The starting design is an 86-residue helical minibinder that lays its first and fourth helices against the target, a DUF2267 domain-containing protein from Nocardia.

Target sequence: MSHHDDPIAPAVETAHAWLRAVADQLGTDDRTFTHRVLRAWLHTVRDRLDVEVAAHFGAQLPELLRGVYYGGWIPAHVPVRHDTGTFIEQFAAESGVSSDEAVALIGAVTTALAAMFSPGHLDHVLAVVPGPLRAILLGSRLGSTASHAGTLGIR

Starting design: SEEEFREDIREFLKIAFMLNIVDEREAEELAELLADLALEDIDVFREVLRRISEAHGIPANVWESYFEFVREAVERFKREERRRRQ

Folding the sequences together gives this model.
Amino acid sequence: MSHHDDPIAPAVETAHAWLRAVADQLGTDDRTFTHRVLRAWLHTVRDRLDVEVAAHFGAQLPELLRGVYYGGWIPAHVPVRHDTGTFIEQFAAESGVSSDEAVALIGAVTTALAAMFSPGHLDHVLAVVPGPLRAILLGSRLGSTASHAGTLGIR
Amino acid sequence: SEEEFREDIREFLKIAFMLNIVDEREAEELAELLADLALEDIDVFREVLRRISEAHGIPANVWESYFEFVREAVERFKREERRRRQ
Repeated sequence: MSHHDDPIAPAVETAHAWLRAVADQLGTDDRTFTHRVLRAWLHTVRDRLDVEVAAHFGAQLPELLRGVYYGGWIPAHVPVRHDTGTFIEQFAAESGVSSDEAVALIGAVTTALAAMFSPGHLDHVLAVVPGPLRAILLGSRLGSTASHAGTLGIR
Repeated sequence: SEEEFREDIREFLKIAFMLNIVDEREAEELAELLADLALEDIDVFREVLRRISEAHGIPANVWESYFEFVREAVERFKREERRRRQ
């Protein structure tokens, strides 16, 4: 019986791949920090989504991450009406980082997860998030786009 | 093999515990204990998993989900082992 035929091995392999992608994007080999930051991202985004969208997003996650994603979820209390400050504060509190560090980490996690989902899938889910929060989630990519546009400027 | 399957269960549980704020060394120790139980006595595995999870504040919907996934995998493995002996 091959190792790849049991359902546990693929779940483990997938979790490793996703956590490695996040750690690489964060620029760290600290697994505890990586796990904590990812959990904070999942919970903060989950809490901003209404119940139906949150459930659809959860269904797209690998088994080990899906379990974490639902941990502590209170559907009667969502969507949490975050503004930019309270969104950053929830992430920072759970991840154990300062608010100054939080924005960069949020964007880095989004970048890593976008590479792990099917193309465009995460963007579709995040499209229902209010514009200011979506900007925080996509911040590093928006900065790159703005630089490109300036470079190509027509005179 | 059974040893490879036990190692897969151990790693699954280690990741599950680390993702739920159990530090890496403790997660490894707990996963090692629980992987043996999952194969030897699934009912004891459930009870020990519950107690550990509650002590660490892991919600029931999280640890129950991991239990069901492992239980189904162990059941399939043992069914396939019985077939090979017949």

All structures and binding outcomes here come from computation, not experiment.

On the binder's first helix, F12, I15 and L19 cover a largely nonpolar surface that includes target I8, V12, A15, L64 and V68. On its fourth helix, F69 rests against target I8 and A11, while N61 and Y66 form hydrogen bonds to the target's backbone. Each variant is made from, and compared with, the best design so far.

F12W/A73E is predicted to impair binding severely, leaving no reliable pose. Tryptophan may be too large for the site between target I8 and L64, and glutamate brings charge to where alanine met the nonpolar target P7 and I8. Either could be responsible.

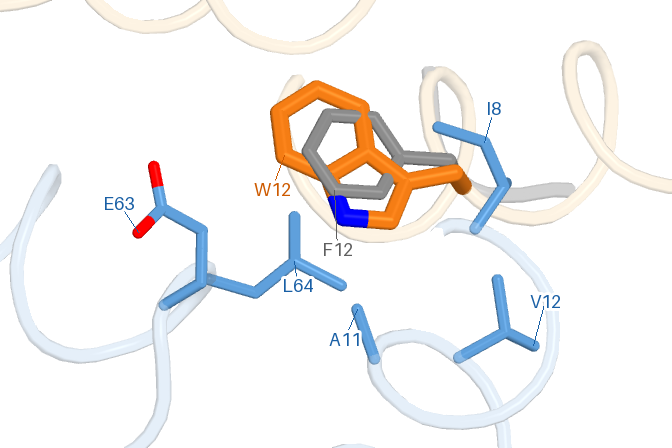
F12W is laid onto the earlier pose near target I8, V12 and L64, with the old side chain gray, the new one orange and target residues blue. The close-ups each come from a single predicted structure, whose polar contacts are dashed; the text counts only contacts that most of the models share.

S1D/P59E is predicted to improve binding greatly. In a binder loop, P59 merely leaned against target G71, whereas E59 hydrogen-bonds to the backbone of target G72. Binder N20 also gains a hydrogen bond to target R39. Since the new D1 only grazes target H4, E59 seems the likelier contributor. Both mutations are carried forward.

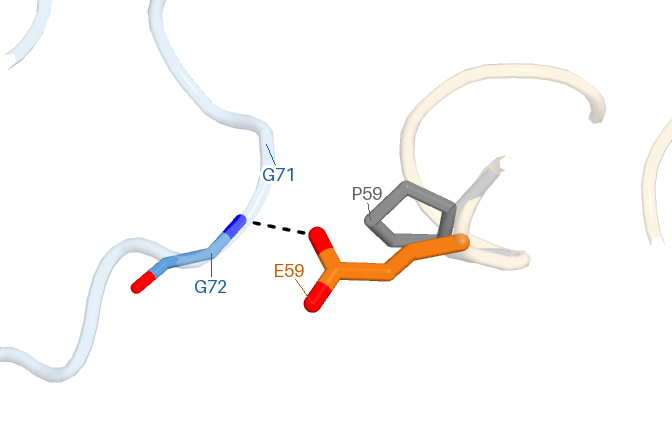
P59E is shown beside target G71 and G72.

For M18I/F69L, the prediction is a large impairment. Binder I18 keeps the methionine's contact with target H35 but not R31, and L69 scarcely reaches the patch around target I8 that phenylalanine covered. Both replacements may be too short.

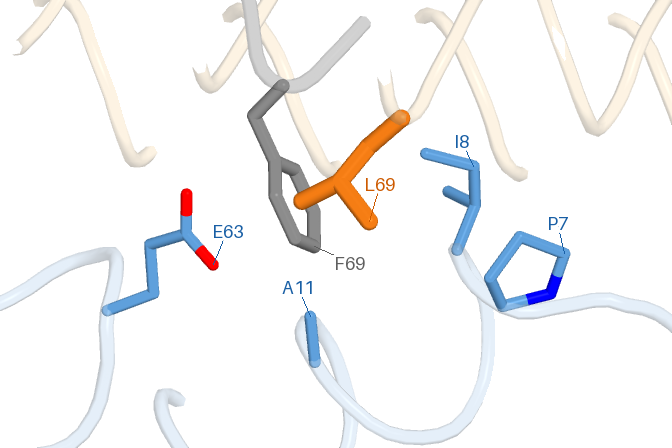
F69L is shown with target P7, I8, A11 and E63.

F5R/F12I is predicted to impair binding sharply, and its placement becomes uncertain. Both phenylalanines lay against target I8, so exchanging them for a charged chain and a smaller, branched one probably strips away nonpolar packing.

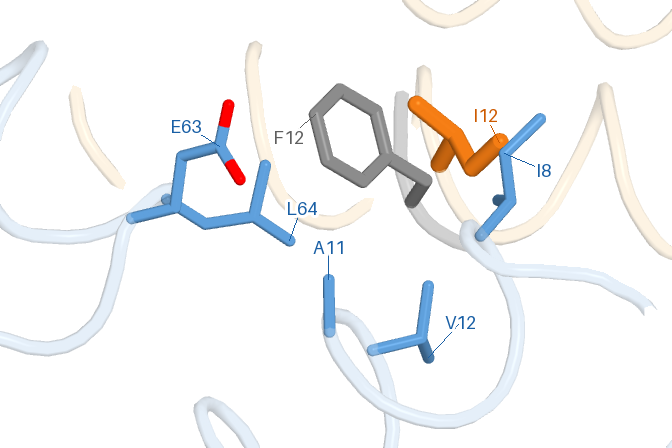
F12I appears with target I8, A11, V12, E63 and L64.

M18N/L19F is expected to impair binding heavily. The shorter N18 loses target R31, while F19 reaches target L38 but gives up target L64 and a backbone hydrogen bond with target R39. A rigid ring apparently fits here differently from leucine, although both are hydrophobic.

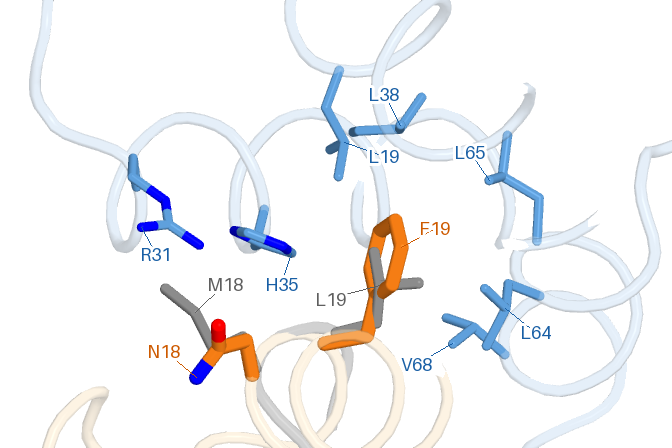
Binder mutations L19F and M18N are shown near target R31, H35, L38, R39 and L64.

A16G/E59K is predicted to impair binding. Binder position 16 only brushes target L64 either way, though glycine may loosen the helix. K59 loses the hydrogen bond to target G72, plausibly because lysine's side chain cannot accept one from a backbone amide as glutamate's can.

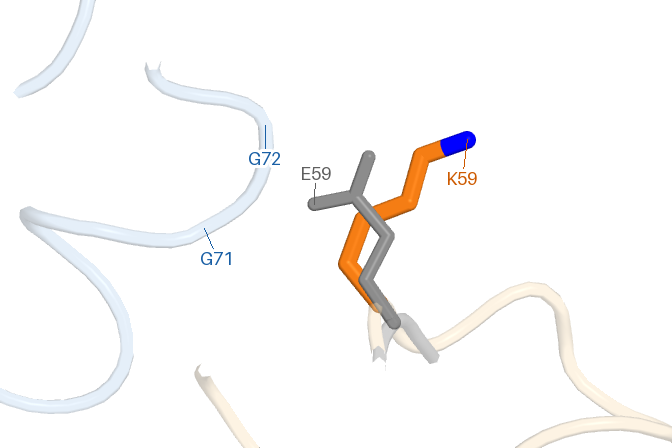
E59K is shown beside target G71 and G72.

D8V/Y66K is predicted to impair binding greatly. The binder adopts another pose, in which neither new residue keeps a steady contact. Y66 had rested on target L64 and G67 while hydrogen-bonding to the backbone of target L64 and V68, a double role that flexible lysine is unlikely to fill.

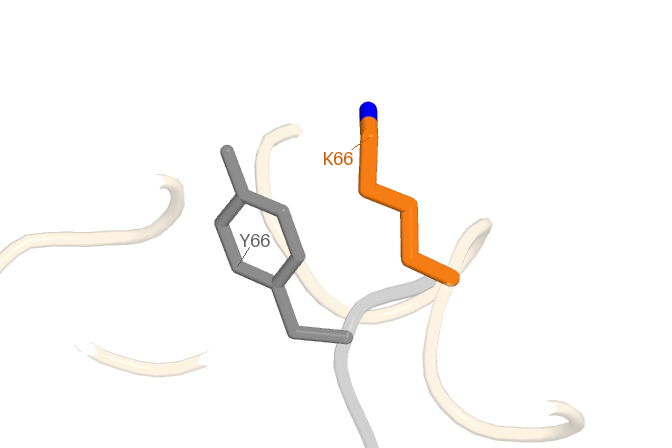
Y66K is shown with the old binder laid onto the new pose and no target residue near enough to draw.

With E4M/N20T/E24M/F69L, predicted binding is strongly impaired. Binder position 4 stays off the interface, but T20 loses the hydrogen bond to target R39, and uncharged M24 cannot keep the salt bridge to target R31. L69 retains only target E63, again suggesting that leucine cannot cover the ring's patch.

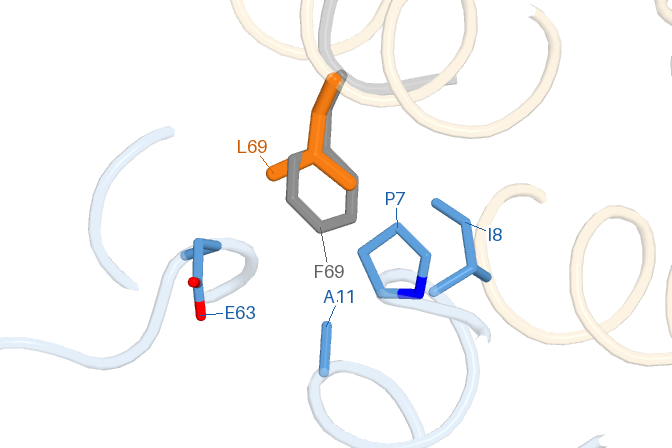
F69L appears alongside target P7, I8, A11 and E63.

M18F/N61Y is predicted to impair binding severely, and no dependable pose emerges. Methionine had lain along target R31 and H35, and asparagine had bonded to the backbone of target Y70. Bulky rings may be unable to reproduce either fit.

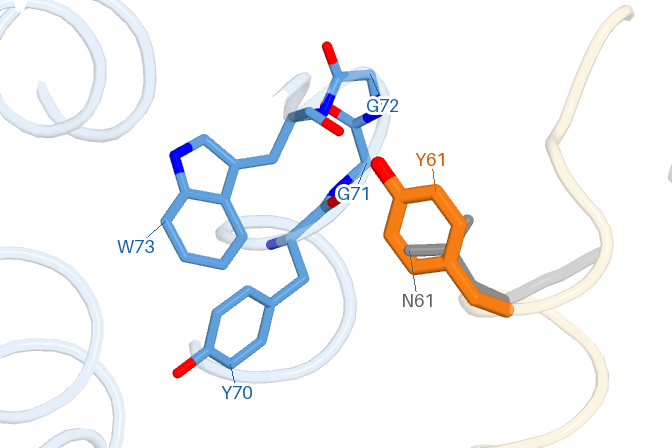
N61Y is laid onto the earlier pose beside target Y70, G71, G72 and W73.

A large impairment is predicted for L19Y/N61K, again without a settled pose. Tyrosine adds bulk and a hydroxyl where leucine met target L64 and V68, and lysine probably forfeits asparagine's short-range bond to target Y70.

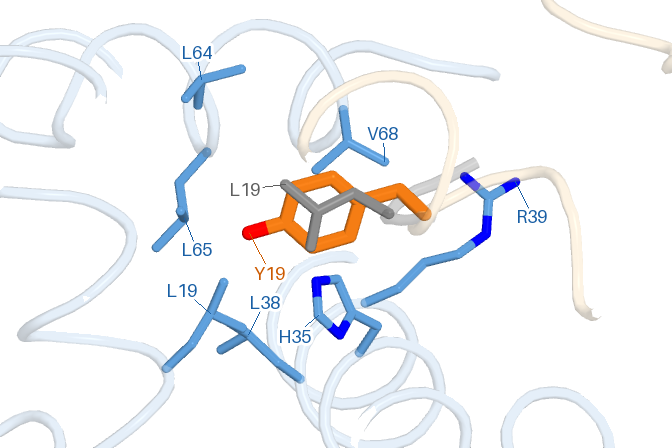
Binder L19Y is laid onto the earlier pose near target H35, R39, L64 and V68.

D8Y/A16L is predicted to impair binding drastically. The binder cannot be placed reliably, so crowding is only a guess: both mutations enlarge a side chain facing the target, one beside target I8 and A9, the other near target L64.

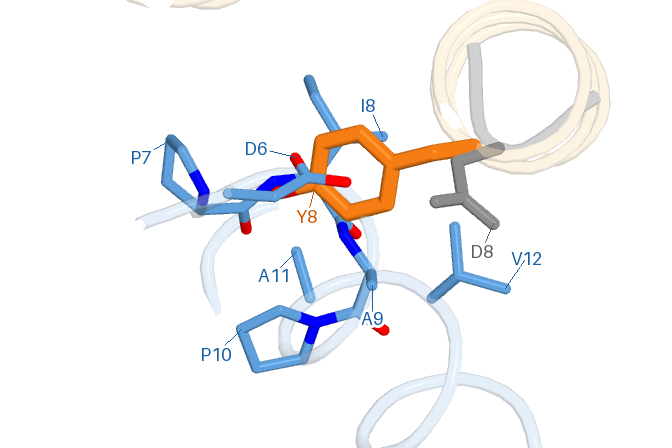
D8Y is laid onto the earlier pose near target D6, I8, A9 and V12.

D1I/Y66A is expected to impair binding greatly, leaving the pose unresolved. D1 had only a glancing contact, so the likelier cause is alanine's removal of the tyrosine ring and hydroxyl from the site around target L64.

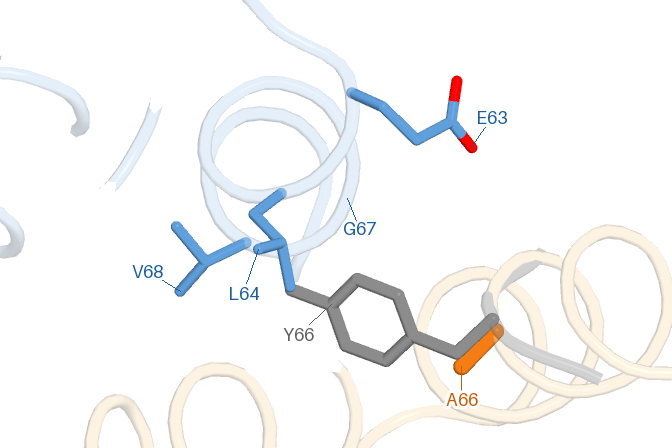
Y66A is laid onto the earlier pose beside target E63, L64, G67 and V68.

F12W/L19T/N61F/Y66N is predicted to impair binding severely. No credible pose remains. The variant alters nonpolar packing on the binder's first helix and backbone recognition by its fourth at once, so the effects cannot be separated.

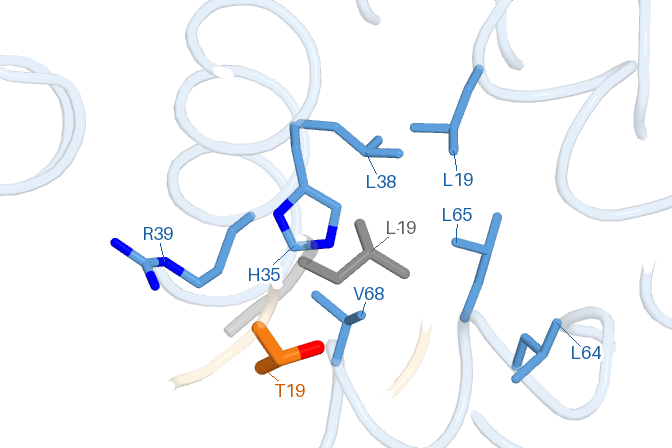
Binder L19T is shown with target H35, R39, L64 and V68.

D8S/E11Q/K14E/I21G is predicted to improve binding. Binder D8 sat near the like-charged target D6, and S8 now hydrogen-bonds to it. Similarly, K14 faced the positive target R31, with which E14 forms a salt bridge. Relieving these repulsions probably outweighs the losses: Q11 no longer contacts target H16, G21 hardly reaches target R39, and binder N20 loses its bond to that arginine. This variant becomes the best design so far.

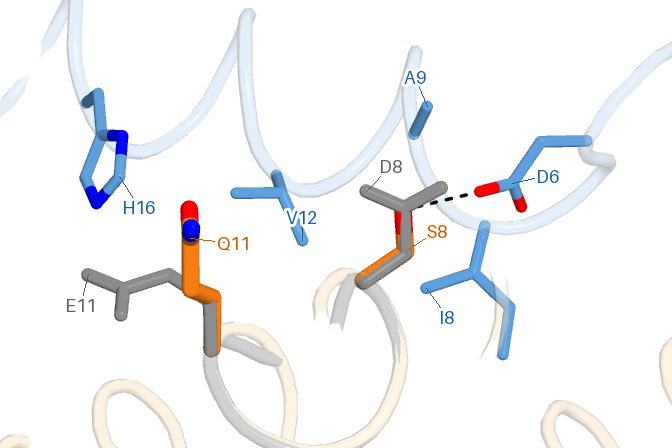
D8S and E11Q are shown with target D6, I8, A9, V12 and H16.

N20Q/H56Y is predicted to impair binding. N20 rested against target V68, which the longer glutamine only skims, and binder position 56 makes no lasting contact in either form. The cost may be indirect, since binder Y66 loses its hold on target L64.

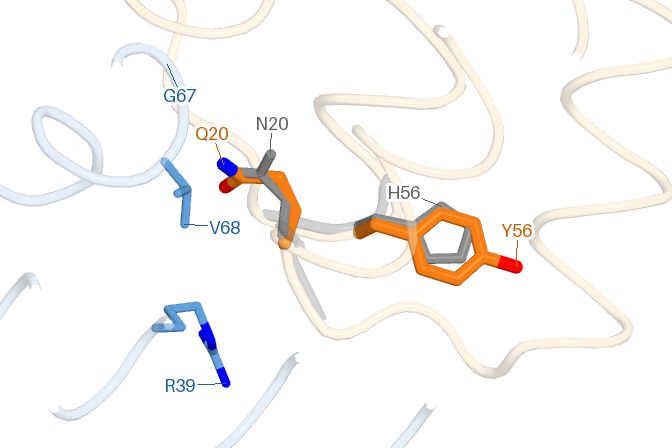
N20Q and H56Y are shown with target R39, G67 and V68.

For F12R/Y66V/R76I/E81S, predicted binding is severely impaired and the pose is undetermined. Binder R76 had touched target P7 and E81 had no stable partner, so the aromatic losses are the stronger suspects. Arginine puts charge into F12's nonpolar site, and valine lacks Y66's reach and hydroxyl.

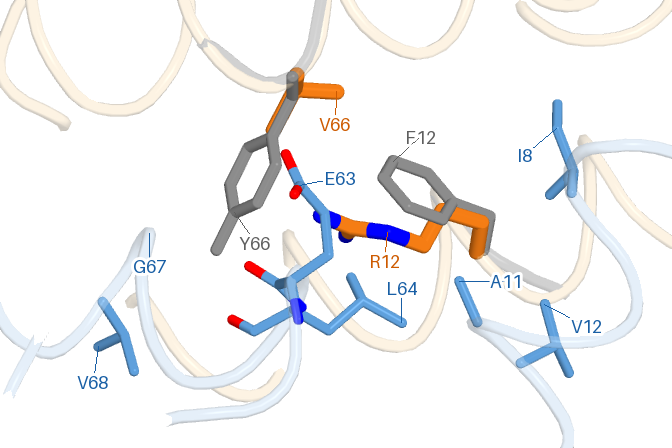
F12R and Y66V are laid onto the earlier pose near target I8, V12, L64 and V68.

A73G/E80A is predicted to improve binding. Local contacts do not explain why: G73 touches target P7 and I8 less than alanine did, and binder position 80 has no steady contact before or after. Binder E28 gains a salt bridge to target R31, perhaps through a small shift in seating. Both mutations are kept.

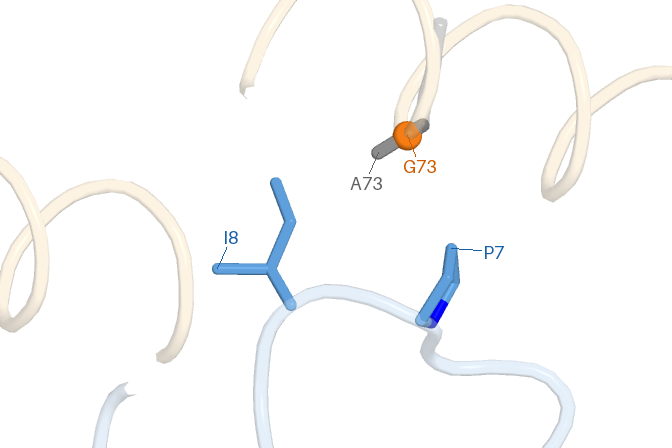
A73G is shown beside target P7 and I8.

E59S/F69W is predicted to impair binding. Serine loses the hydrogen bond to target G72, probably for lack of reach. W69 keeps target E63 but loses target I8 and A11, suggesting that shape matters more here than added bulk.

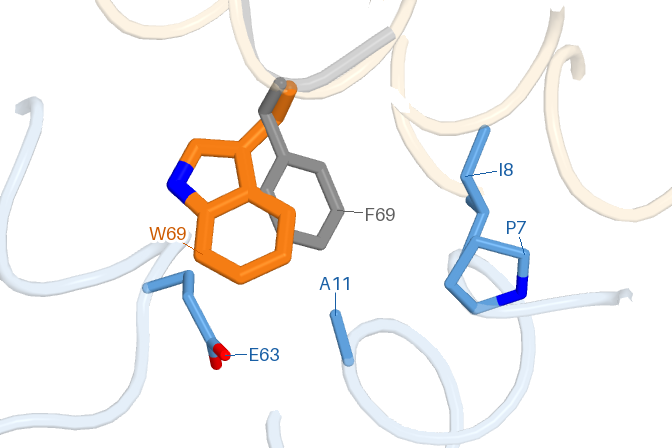
F69W is shown with target P7, I8, A11 and E63.

The best design overall carries S1D/D8S/E11Q/K14E/I21G/P59E/A73G/E80A. Its interface is modelled with confidence, and it is predicted to bind far better than the starting design.

Final design: DEEEFRESIRQFLEIAFMLNGVDEREAEELAELLADLALEDIDVFREVLRRISEAHGIEANVWESYFEFVREGVERFKRAERRRRQ

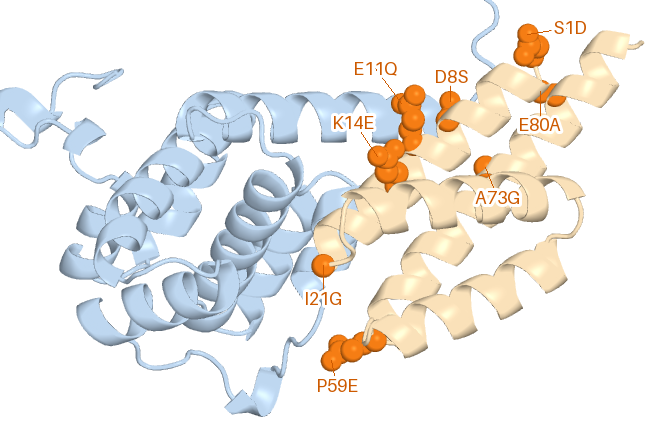
The final complex has the target in pale blue and the binder in pale orange, with side chains that differ from the start as orange spheres.

The predictions favor a binder with a closely fitted nonpolar center: phenylalanine at 5, 12 and 69 around target I8, isoleucine at 15 and leucine at 19 against target L64, and methionine at 18 along target H35. They also favor side chains that hydrogen-bond to the target's backbone between L64 and G72, namely tyrosine at binder position 66, asparagine at 61 and glutamate at 59. At the rim, they favor a small, neutral polar residue at 8 beside target D6, and acidic residues at 14, 24 and 28 around target R31.

They disfavor like charges facing each other, charge in the nonpolar center, larger or smaller substitutes for the central aromatics and binder L19, and the loss of bonds to the target's backbone. Because every variant combines mutations, each preference for a single position remains an inference.